Designing a minibinder against a DUF664 domain-containing protein

The target was a DUF664 domain-containing protein from Chloroflexota.

Target sequence: MSERNETLDQLLRHMAWANAALFKQLASLPDAALGHTAPGSEWSVGAIAHHLVTAAENYAQRLHGEPRAPKREVPTDVAGISELRAALATADAKLRKAAGLGGEEILRWTSFNGEAMAFPRWVLVNQSVHHATEHRAQIAGALAANGIRSVDLDAIDVWSLHDEHVTAEE

Starting minibinder: MSPSEELEEFLDRNPKLRKALEAAAEAVAEGIYEDDDSDFGDFIRELMRPIIAGLESDDEETRRAALDRLKRSSDQVSDYMWLYM

The predicted pose of the binder on its target:
């Protein structure tokens, strides 16, 4: 397997792990925390979490030529978070599979207003990783602005994923 | 500076947002969202339609309020529109 494919696979592996860890922490919060916003933002934690998941599903749908996923509700409680957590795990697995294909293949679709769209696969794959990273940070920031620090981005970074497999020094 | 001039300067600095706003305005004008029971439909109905209507108002205060909302929401507008385009 080429070095380029292995590095990309590890990137998608980290995204799936970090997303799962973040949503596990969200599932442990009081329901009211899903309504928190950062200063100057209209986005609640629940709305950002919803968007993170539905965007991942949209990227996966385009990469696999699948129909639009079912509409999902913005979560207001742990049951809603649990539904999103499961949907995200499925979407992330599909994104990882798509990352194993050649990045230069052009994906094509018609936009909602009839415009012909064409992008290399690598654009959608890479965007899905950056998009999830940005919104995980946005969620953590909105919670922190409201005094909740149980979501720790350092605990779910790439260094931390690697540390799960490193033995302690003697 | 008028709201229309400020909008044009803002969009000049944000070409991806310009394309997103133009596509959303077309969707609103053509009613494309009317039967779309989806997250995209909700986004158009709840955020884009009010902003576009305000930007097109004959009332300067209404245009300014819509511009201010667009500036605060520009990342969300660009993110959603490019996601669904």
């Amino acid at each position: 397997m080429s070095e380029r494919n292995e590095t990309l696979d590890q990137l998608l592996r980290h995204m799936a792990w970090a997303n799962a860890a973040l949503f596990k922490q969200l599932a442990s919060l009081p329901d009211a925390a899903l309504g928190h916003t950062a200063p100057g933002s209209e986005w609640s934690v629940g709305a950002i979490a919803h968007h993170l998941v539905t965007a991942a599903e949209n990227y996966a749908q385009r990469l696999h030529g699948e129909p639009r996923a079912p509409k999902r509700e913005v979560p207001t409680d742990v049951a809603g978070i649990s539904e999103l957590r499961a949907a995200l795990a499925t979407a992330d697995a599909k994104l990882r599979k798509a990352a194993g294909l050649g990045g230069e293949e052009i994906l094509r679709w018609t936009s909602f207003n009839g415009e012909a769209m064409a992008f290399p696969r690598w654009v959608l794959v890479n965007q899905s990783v950056h998009h999830a990273t940005e919104h995980r940070a946005q969620i953590a920031g909105a919670l922190a602005a409201n005094g909740i620090r149980s979501v720790d981005l350092d605990a779910i970074d790439v260094w931390s994923l690697h540390d799960e497999h490193v033995t302690a020094e003697e | 500076m008028s709201p229309s001039e400020e909008l044009e300067e803002f969009l000049d600095r944000n070409p991806k947002l310009r394309k997103a706003l133009e596509a959303a305005a077309e969707a609103v004008a053509e009613g494309i969202y009317e039967d779309d029971d989806s997250d995209f439909g909700d986004f158009i109905r709840e955020l884009m339609r009010p902003i576009i209507a305000g930007l097109e108002s004959d009332d300067e205060e209404t245009r300014r309020a819509a511009l201010d909302r667009l500036k605060r929401s520009s990342d969300q507008v660009s993110d959603y529109m490019w996601l669904y385009m």

All structures and outcomes described here are predictions from a structural model, and none has been verified by measurement.

The first design made the swap M85Q at the binder's C-terminus, which is expected to make little difference. Methionine had rested on target Phe112, whereas glutamine lay against target Met117. Both formed a backbone hydrogen bond to target Trp109, a contact that requires no particular side chain. The starting sequence remained the baseline, the best design so far.

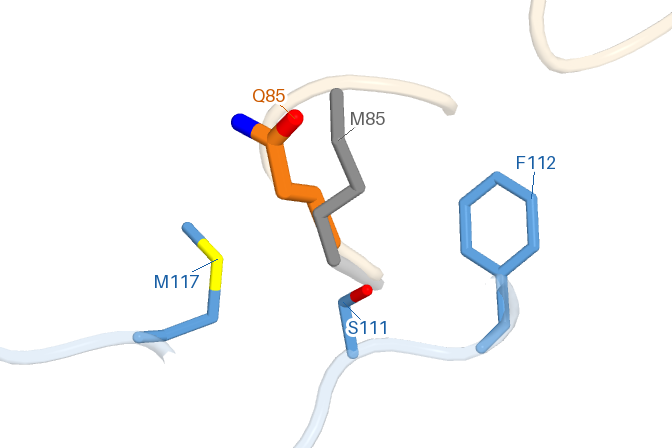
M85Q beside target Ser111, Phe112 and Met117, with the old side chain in gray, the new one in orange and the target's residues in blue. These views use one predicted model apiece and draw its polar contacts as dashes; a bond that most other predictions lack is treated as absent in the text.

Combining D39E, Y80F, L83A and M85Q is likewise expected to neither help nor hurt. In helix 4, Phe80 kept the contacts with target Trp43 and His51, but Ala83 gave up leucine's packing against target Ala55, Asn58 and Tyr59. In helix 3, Glu39 traded a hydrogen bond with target His50 for one with the backbone of target Arg72. Binder Tyr84 also gained hydrogen bonds to target His51 and Thr54, so gains may have offset losses. The swaps were not kept.

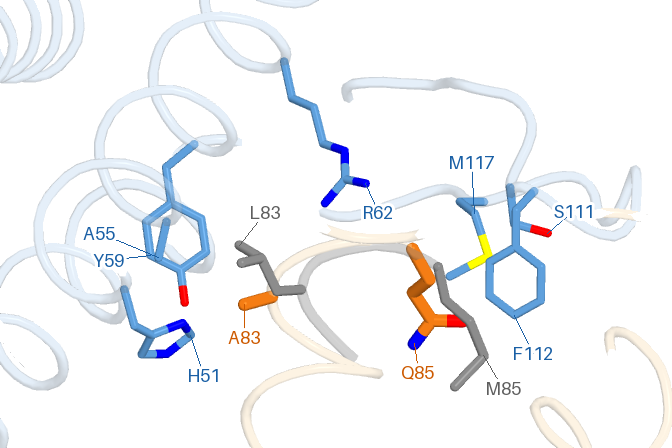
M85Q and L83A with target His51, Ala55, Tyr59, Arg62, Phe112 and Met117.

The next design carried L83H alone, a swap expected to hurt. Histidine occupied the same patch as leucine and added hydrogen bonds to target Tyr59 and the backbone of target Ala55, while binder Ala27 lost touch with target Phe112. The new bonds may not have repaid the cost of taking a polar ring out of water.

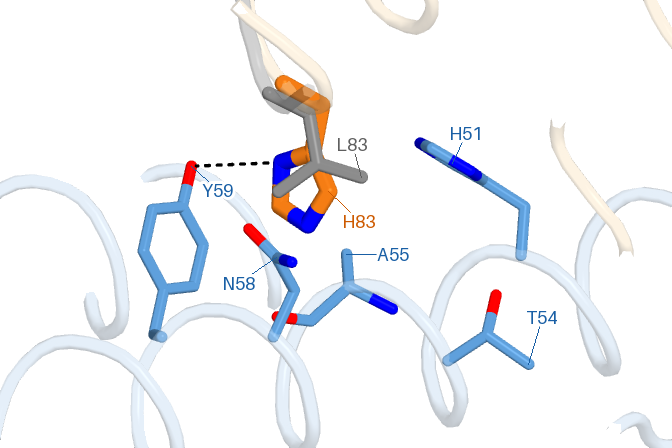
L83H among target His51, Thr54, Ala55, Asn58 and Tyr59.

No clear change is expected from pairing F40Y in helix 3 with R69E in helix 4. Tyr40 stayed on target Phe112 and added a hydrogen bond to target Asn113. Reversing the charge at position 69 removed a salt bridge to target Glu42, and binder Arg72 lost its bridge to that residue too. These effects may have cancelled, and the baseline stood.

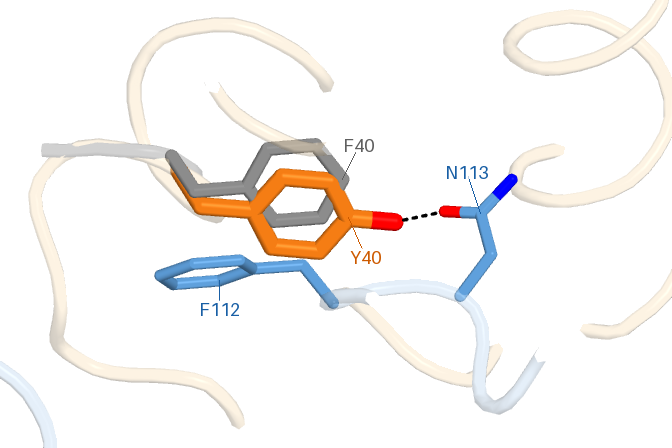
F40Y next to target Phe112 and Asn113.

A design with D36Y, D37V, R69A and Y84R is expected to hurt badly. It could not be placed reliably on the target, so its contacts were unknown. In the baseline, binder Asp36, Asp37 and Arg69 had formed salt bridges with target Arg68, Lys71 and Glu42, respectively. Removing these while introducing a positive charge near target Arg62 plausibly spoiled the charge match, though no single swap could be blamed.

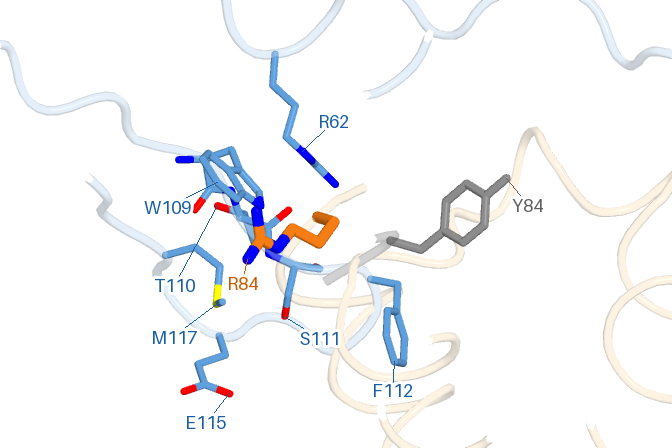
Y84R, laid onto the earlier design's pose, near target Arg62, Trp109, Phe112 and Met117.

Together, D39N and L83M are expected to help. Asn39 kept the hydrogen bond to target His50, and also lay against target Lys71 and bonded to the backbone of target Arg72. The flexible Met83 reached target His51 in place of Tyr59 while staying on Ala55 and Asn58. Either swap could have contributed, and both entered the new baseline.

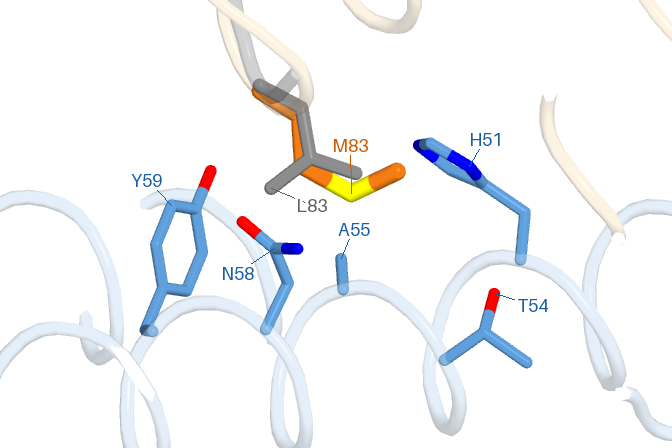
L83M among target His51, Thr54, Ala55, Asn58 and Tyr59.

On this baseline, D79Y in helix 4 is expected to hurt. Aspartate had formed hydrogen bonds with a cluster of target histidines, His51, His131 and His135. Tyrosine instead packed against them and target Trp43, and bonded to target Glu134. In this setting, with another bulky tyrosine at binder position 80, the added packing apparently did not make up for the lost polar network.

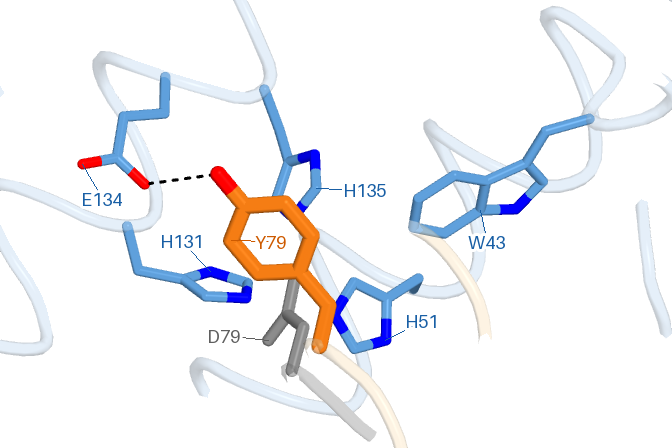
D79Y with target Trp43, His51, His131, Glu134 and His135.

The swap A23I, in helix 2, is also expected to hurt. Isoleucine touched target Phe112 just as alanine had, and binder Met83 and Met85 picked up contacts elsewhere. The contacts did not explain the decline, and Ala23 stayed.

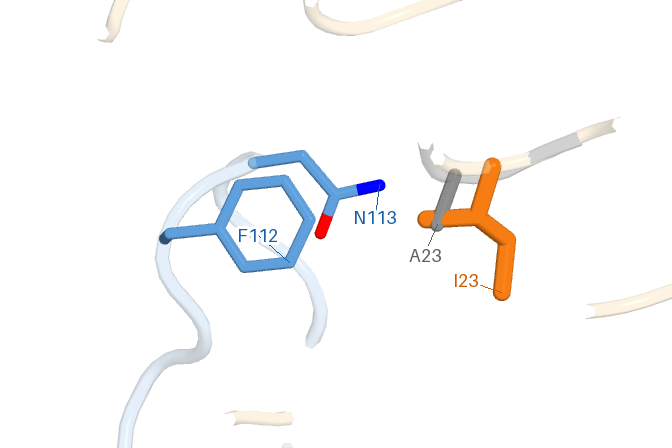
A23I beside target Phe112 and Asn113.

The next design combined A27I, E30K, D79Y and Y80I, a set expected to help. In helix 2, Ile27 packed against target Phe112, which alanine had only grazed, while position 30 made no lasting contact before or after. Tyr79 lay against target Trp43, His131 and His135 and bonded to Glu134, and Ile80 kept the contacts with target Trp43 and His51. Binder Arg72 gained a backbone hydrogen bond with target Glu42, and binder Asp75 met target Trp43.

Since D79Y alone had been unfavorable, its companions mattered. A smaller neighbor at position 80 may have let the ring settle, or Ile27 may have supplied a separate gain. All four swaps were carried into the baseline.

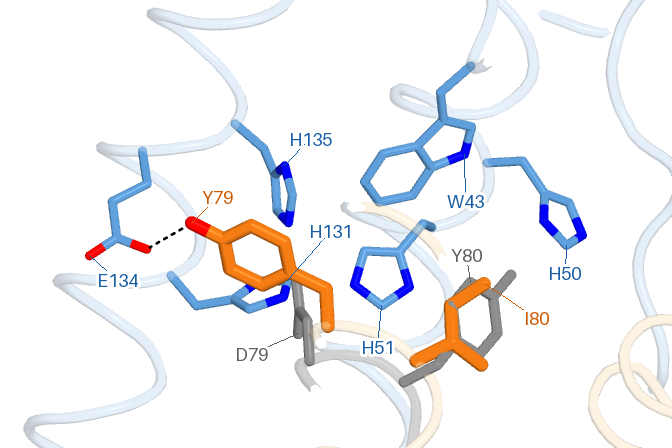
D79Y and Y80I with target Trp43, His51, His131, Glu134 and His135.

Little effect is expected from F40I, which was not retained. Isoleucine met target Phe112 as phenylalanine had, while binder Ile27 gained a contact with target Asn113 and binder Ala23 lost its contact with target Phe112. Position 40 did not seem to need an aromatic ring.

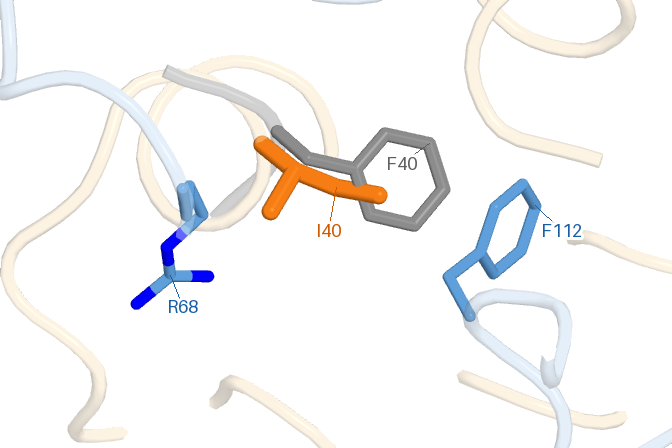
F40I near target Arg68 and Phe112.

The pair I80V and M85I is expected to be about neutral. The shorter Val80 held on to target His51 but no longer reached Trp43. Ile85 stayed on target Phe112 and added packing with Met117 and a backbone hydrogen bond to Trp109. A better seated terminus may have balanced the loss at position 80, and the baseline was unchanged.

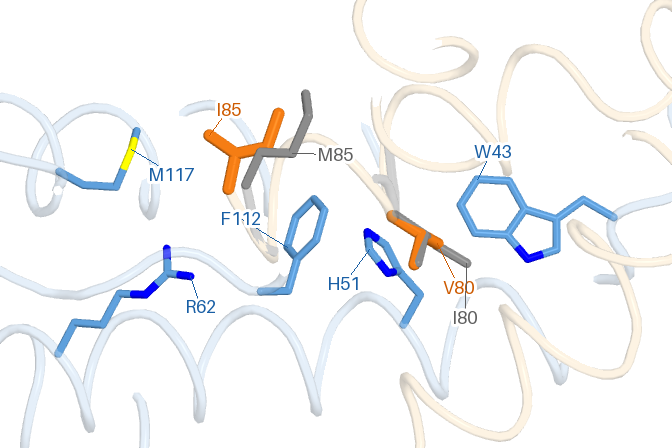
M85I and I80V with target Trp43, His51, Arg62, Phe112 and Met117.

Restoring the original aspartate with N39D is expected to leave things much as they were. Both residues lay against target His50 and Lys71 and bonded to the backbone of target Arg72, and aspartate added a hydrogen bond to target His50. Charge seemed to matter little between these similarly shaped side chains. Asn39 was kept.

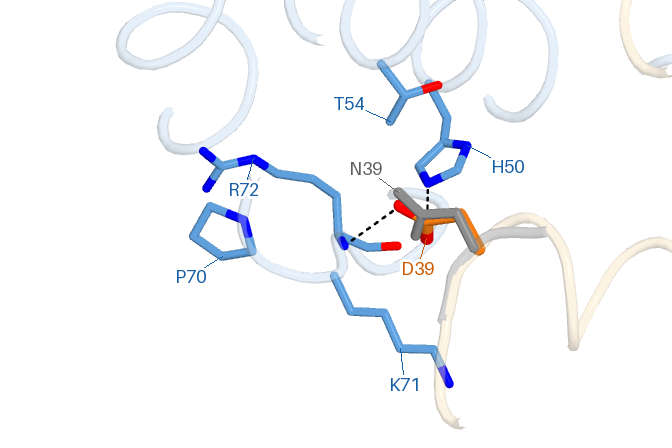
N39D beside target His50, Thr54, Pro70, Lys71 and Arg72.

The single swap Y79Q is expected to hurt greatly. Glutamine still touched target Trp43 and formed a hydrogen bond to His135, but it lost tyrosine's packing against target His131 and His135 and the bond to Glu134. This suggested that, in the current baseline, the site depended on a broad ring with a polar tip, which a flexible amide could not replace.

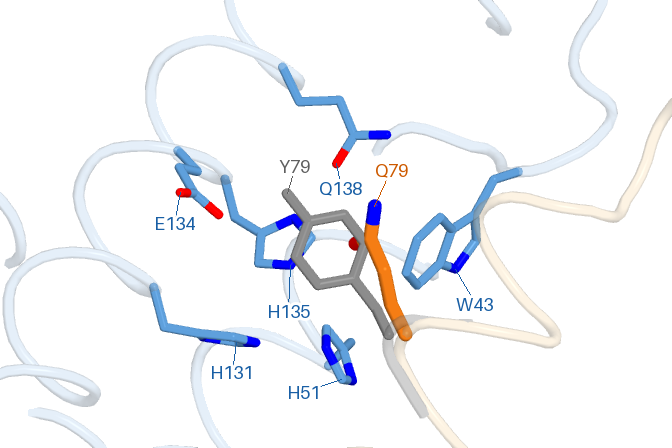
Y79Q among target Trp43, His51, His131, Glu134, His135 and Gln138.

Returning to leucine with M83L is expected to help, and this design became the baseline. Leu83 dropped methionine's contact with target His51 but kept those with Ala55, Asn58 and Tyr59, along with a backbone hydrogen bond to Arg62. Binder Glu26 came onto target Phe112 as binder Tyr33 and Phe40 left it. These contacts offered no clear explanation. Leucine has less flexibility to lose on binding, but methionine had been part of an earlier gain, so the preference may have depended on its neighbors.

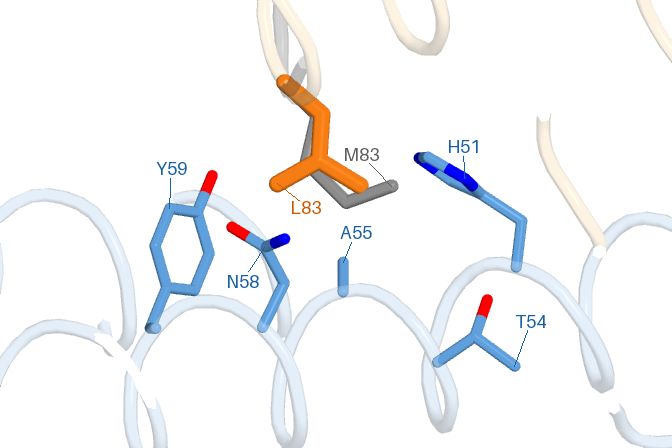
M83L among target His51, Thr54, Ala55, Asn58 and Tyr59.

Made together, A23I, I27A, Y79D and I80T are expected to hurt severely. Asp79 recovered its hydrogen bonds to the target's histidine cluster but lost tyrosine's packing and the bond to target Glu134. Thr80 left target Trp43 and only brushed His51, and the backbone bond between binder Arg72 and target Glu42 disappeared. Positions 23 and 27 still touched target Phe112. A loosened helix 4 was a plausible cause, although A23I had also been unfavorable alone.

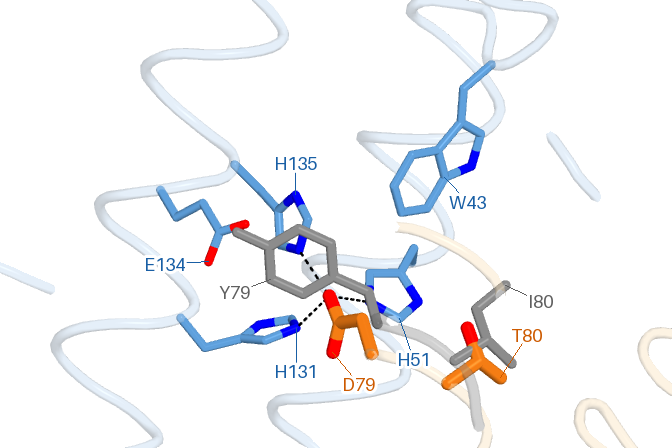
Y79D and I80T with target Trp43, His51, His131, Glu134 and His135.

Another design paired Q76V with M85T, and it too is expected to hurt a great deal. Gln76 in helix 4 had rested on target Trp43, whereas Met85 had only skimmed target Ser111, Phe112 and Met117. No dependable arrangement of the new complex emerged. Because position 85 had tolerated other swaps, suspicion fell on Val76, whose short, branched side chain is less suited to a helix, but it was not tested alone.

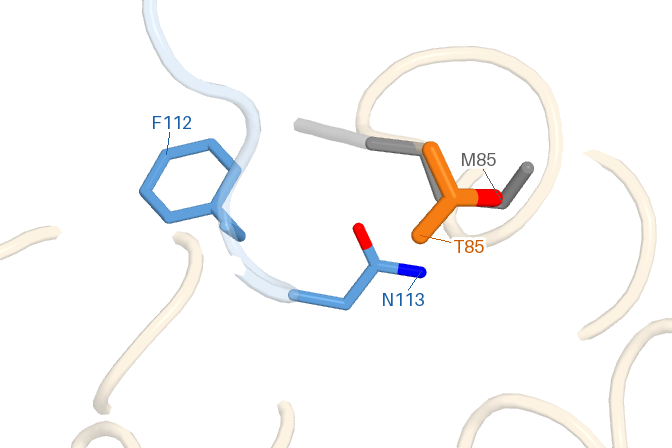
M85T near target Phe112 and Asn113.

The combination of D37Q, S73N, I80Q and Y84D is expected to hurt. Asn73 and Asp84 gained hydrogen bonds to target Glu42 and Asn58, respectively. However, Gln37 could not maintain the loop's salt bridge to target Lys71, and Gln80 made only glancing contact with target Trp43 and His51. The new hydrogen bonds seemed a poor exchange for a charge pair and nonpolar packing.

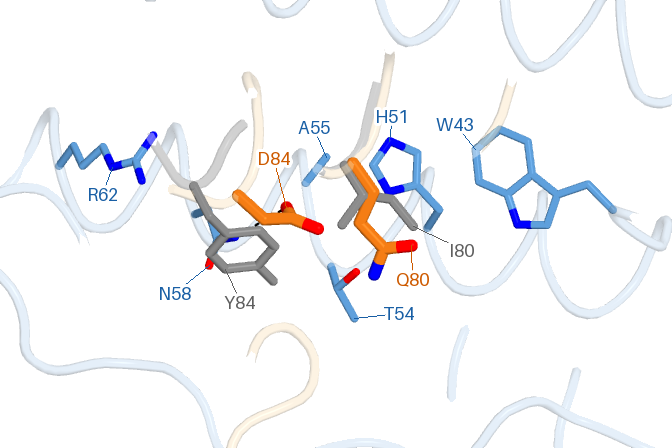
Y84D and I80Q with target Trp43, His51, Thr54, Asn58 and Arg62.

A design bearing D36K, R72V, Y79D and L83F is expected to hurt substantially. Lys36 lost the salt bridge to target Arg68, and Val72 lost the one to target Glu42 while keeping the backbone bond. Asp79 again replaced packing on target His131 and His135 with hydrogen bonds. Phe83 kept leucine's contacts and added target His51. The missing charge pairs and tyrosine ring probably contributed, though their shares could not be separated.

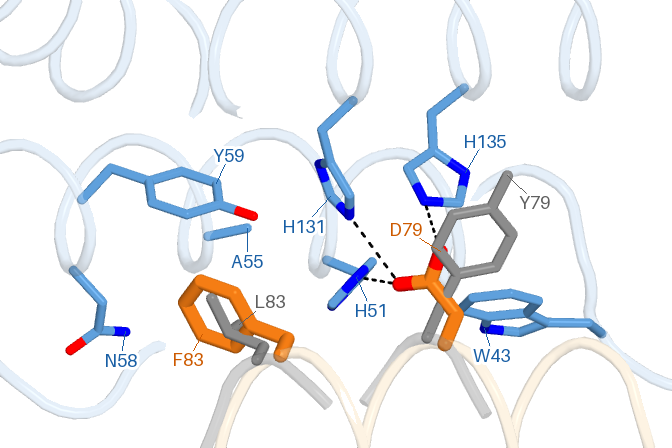
L83F and Y79D with target Trp43, His51, Ala55, Asn58, Tyr59, His131 and His135.

The best design overall was therefore the baseline reached with M83L. It differed from the start by A27I, E30K, D39N, D79Y and Y80I, which together are expected to help greatly.

Final minibinder: MSPSEELEEFLDRNPKLRKALEAAAEIVAKGIYEDDDSNFGDFIRELMRPIIAGLESDDEETRRAALDRLKRSSDQVSYIMWLYM

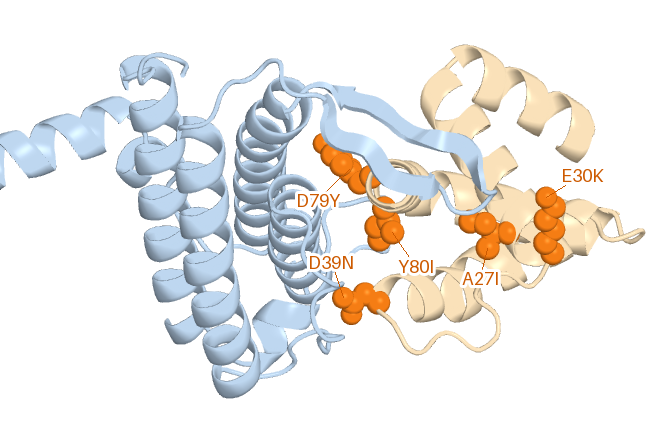
The whole final complex, with the target in pale blue, the binder in pale orange and the side chains that differ from the start as orange spheres.

The predictions favored a binder anchored by helix 4. They preferred tyrosine at position 79, against target Trp43, His131, Glu134 and His135, but only in the background that included Ile27, Lys30 and Ile80. Position 80 suited a hydrophobic side chain facing target Trp43 and His51, with Gln76 retained nearby, and position 83 suited leucine against target Ala55, Asn58 and Tyr59. Around this core, the favored design covered target Phe112 with a small Ala23 and a larger Ile27, and placed asparagine or aspartate at position 39 beside target His50. It also matched charges, with binder Asp36 facing target Arg68, binder Asp37 and Asp42 facing target Lys71, and binder Arg69 and Arg72 facing target Glu42.

Binder positions 40 and 85 allowed some variety. The predictions argued against isoleucine at 23, glutamine at 79 and histidine at 83. With less certainty, because the swaps came in groups, they also disfavored valine at 76, threonine or glutamine at 80, and stripping salt bridges from the acidic loop and helix 4 at once.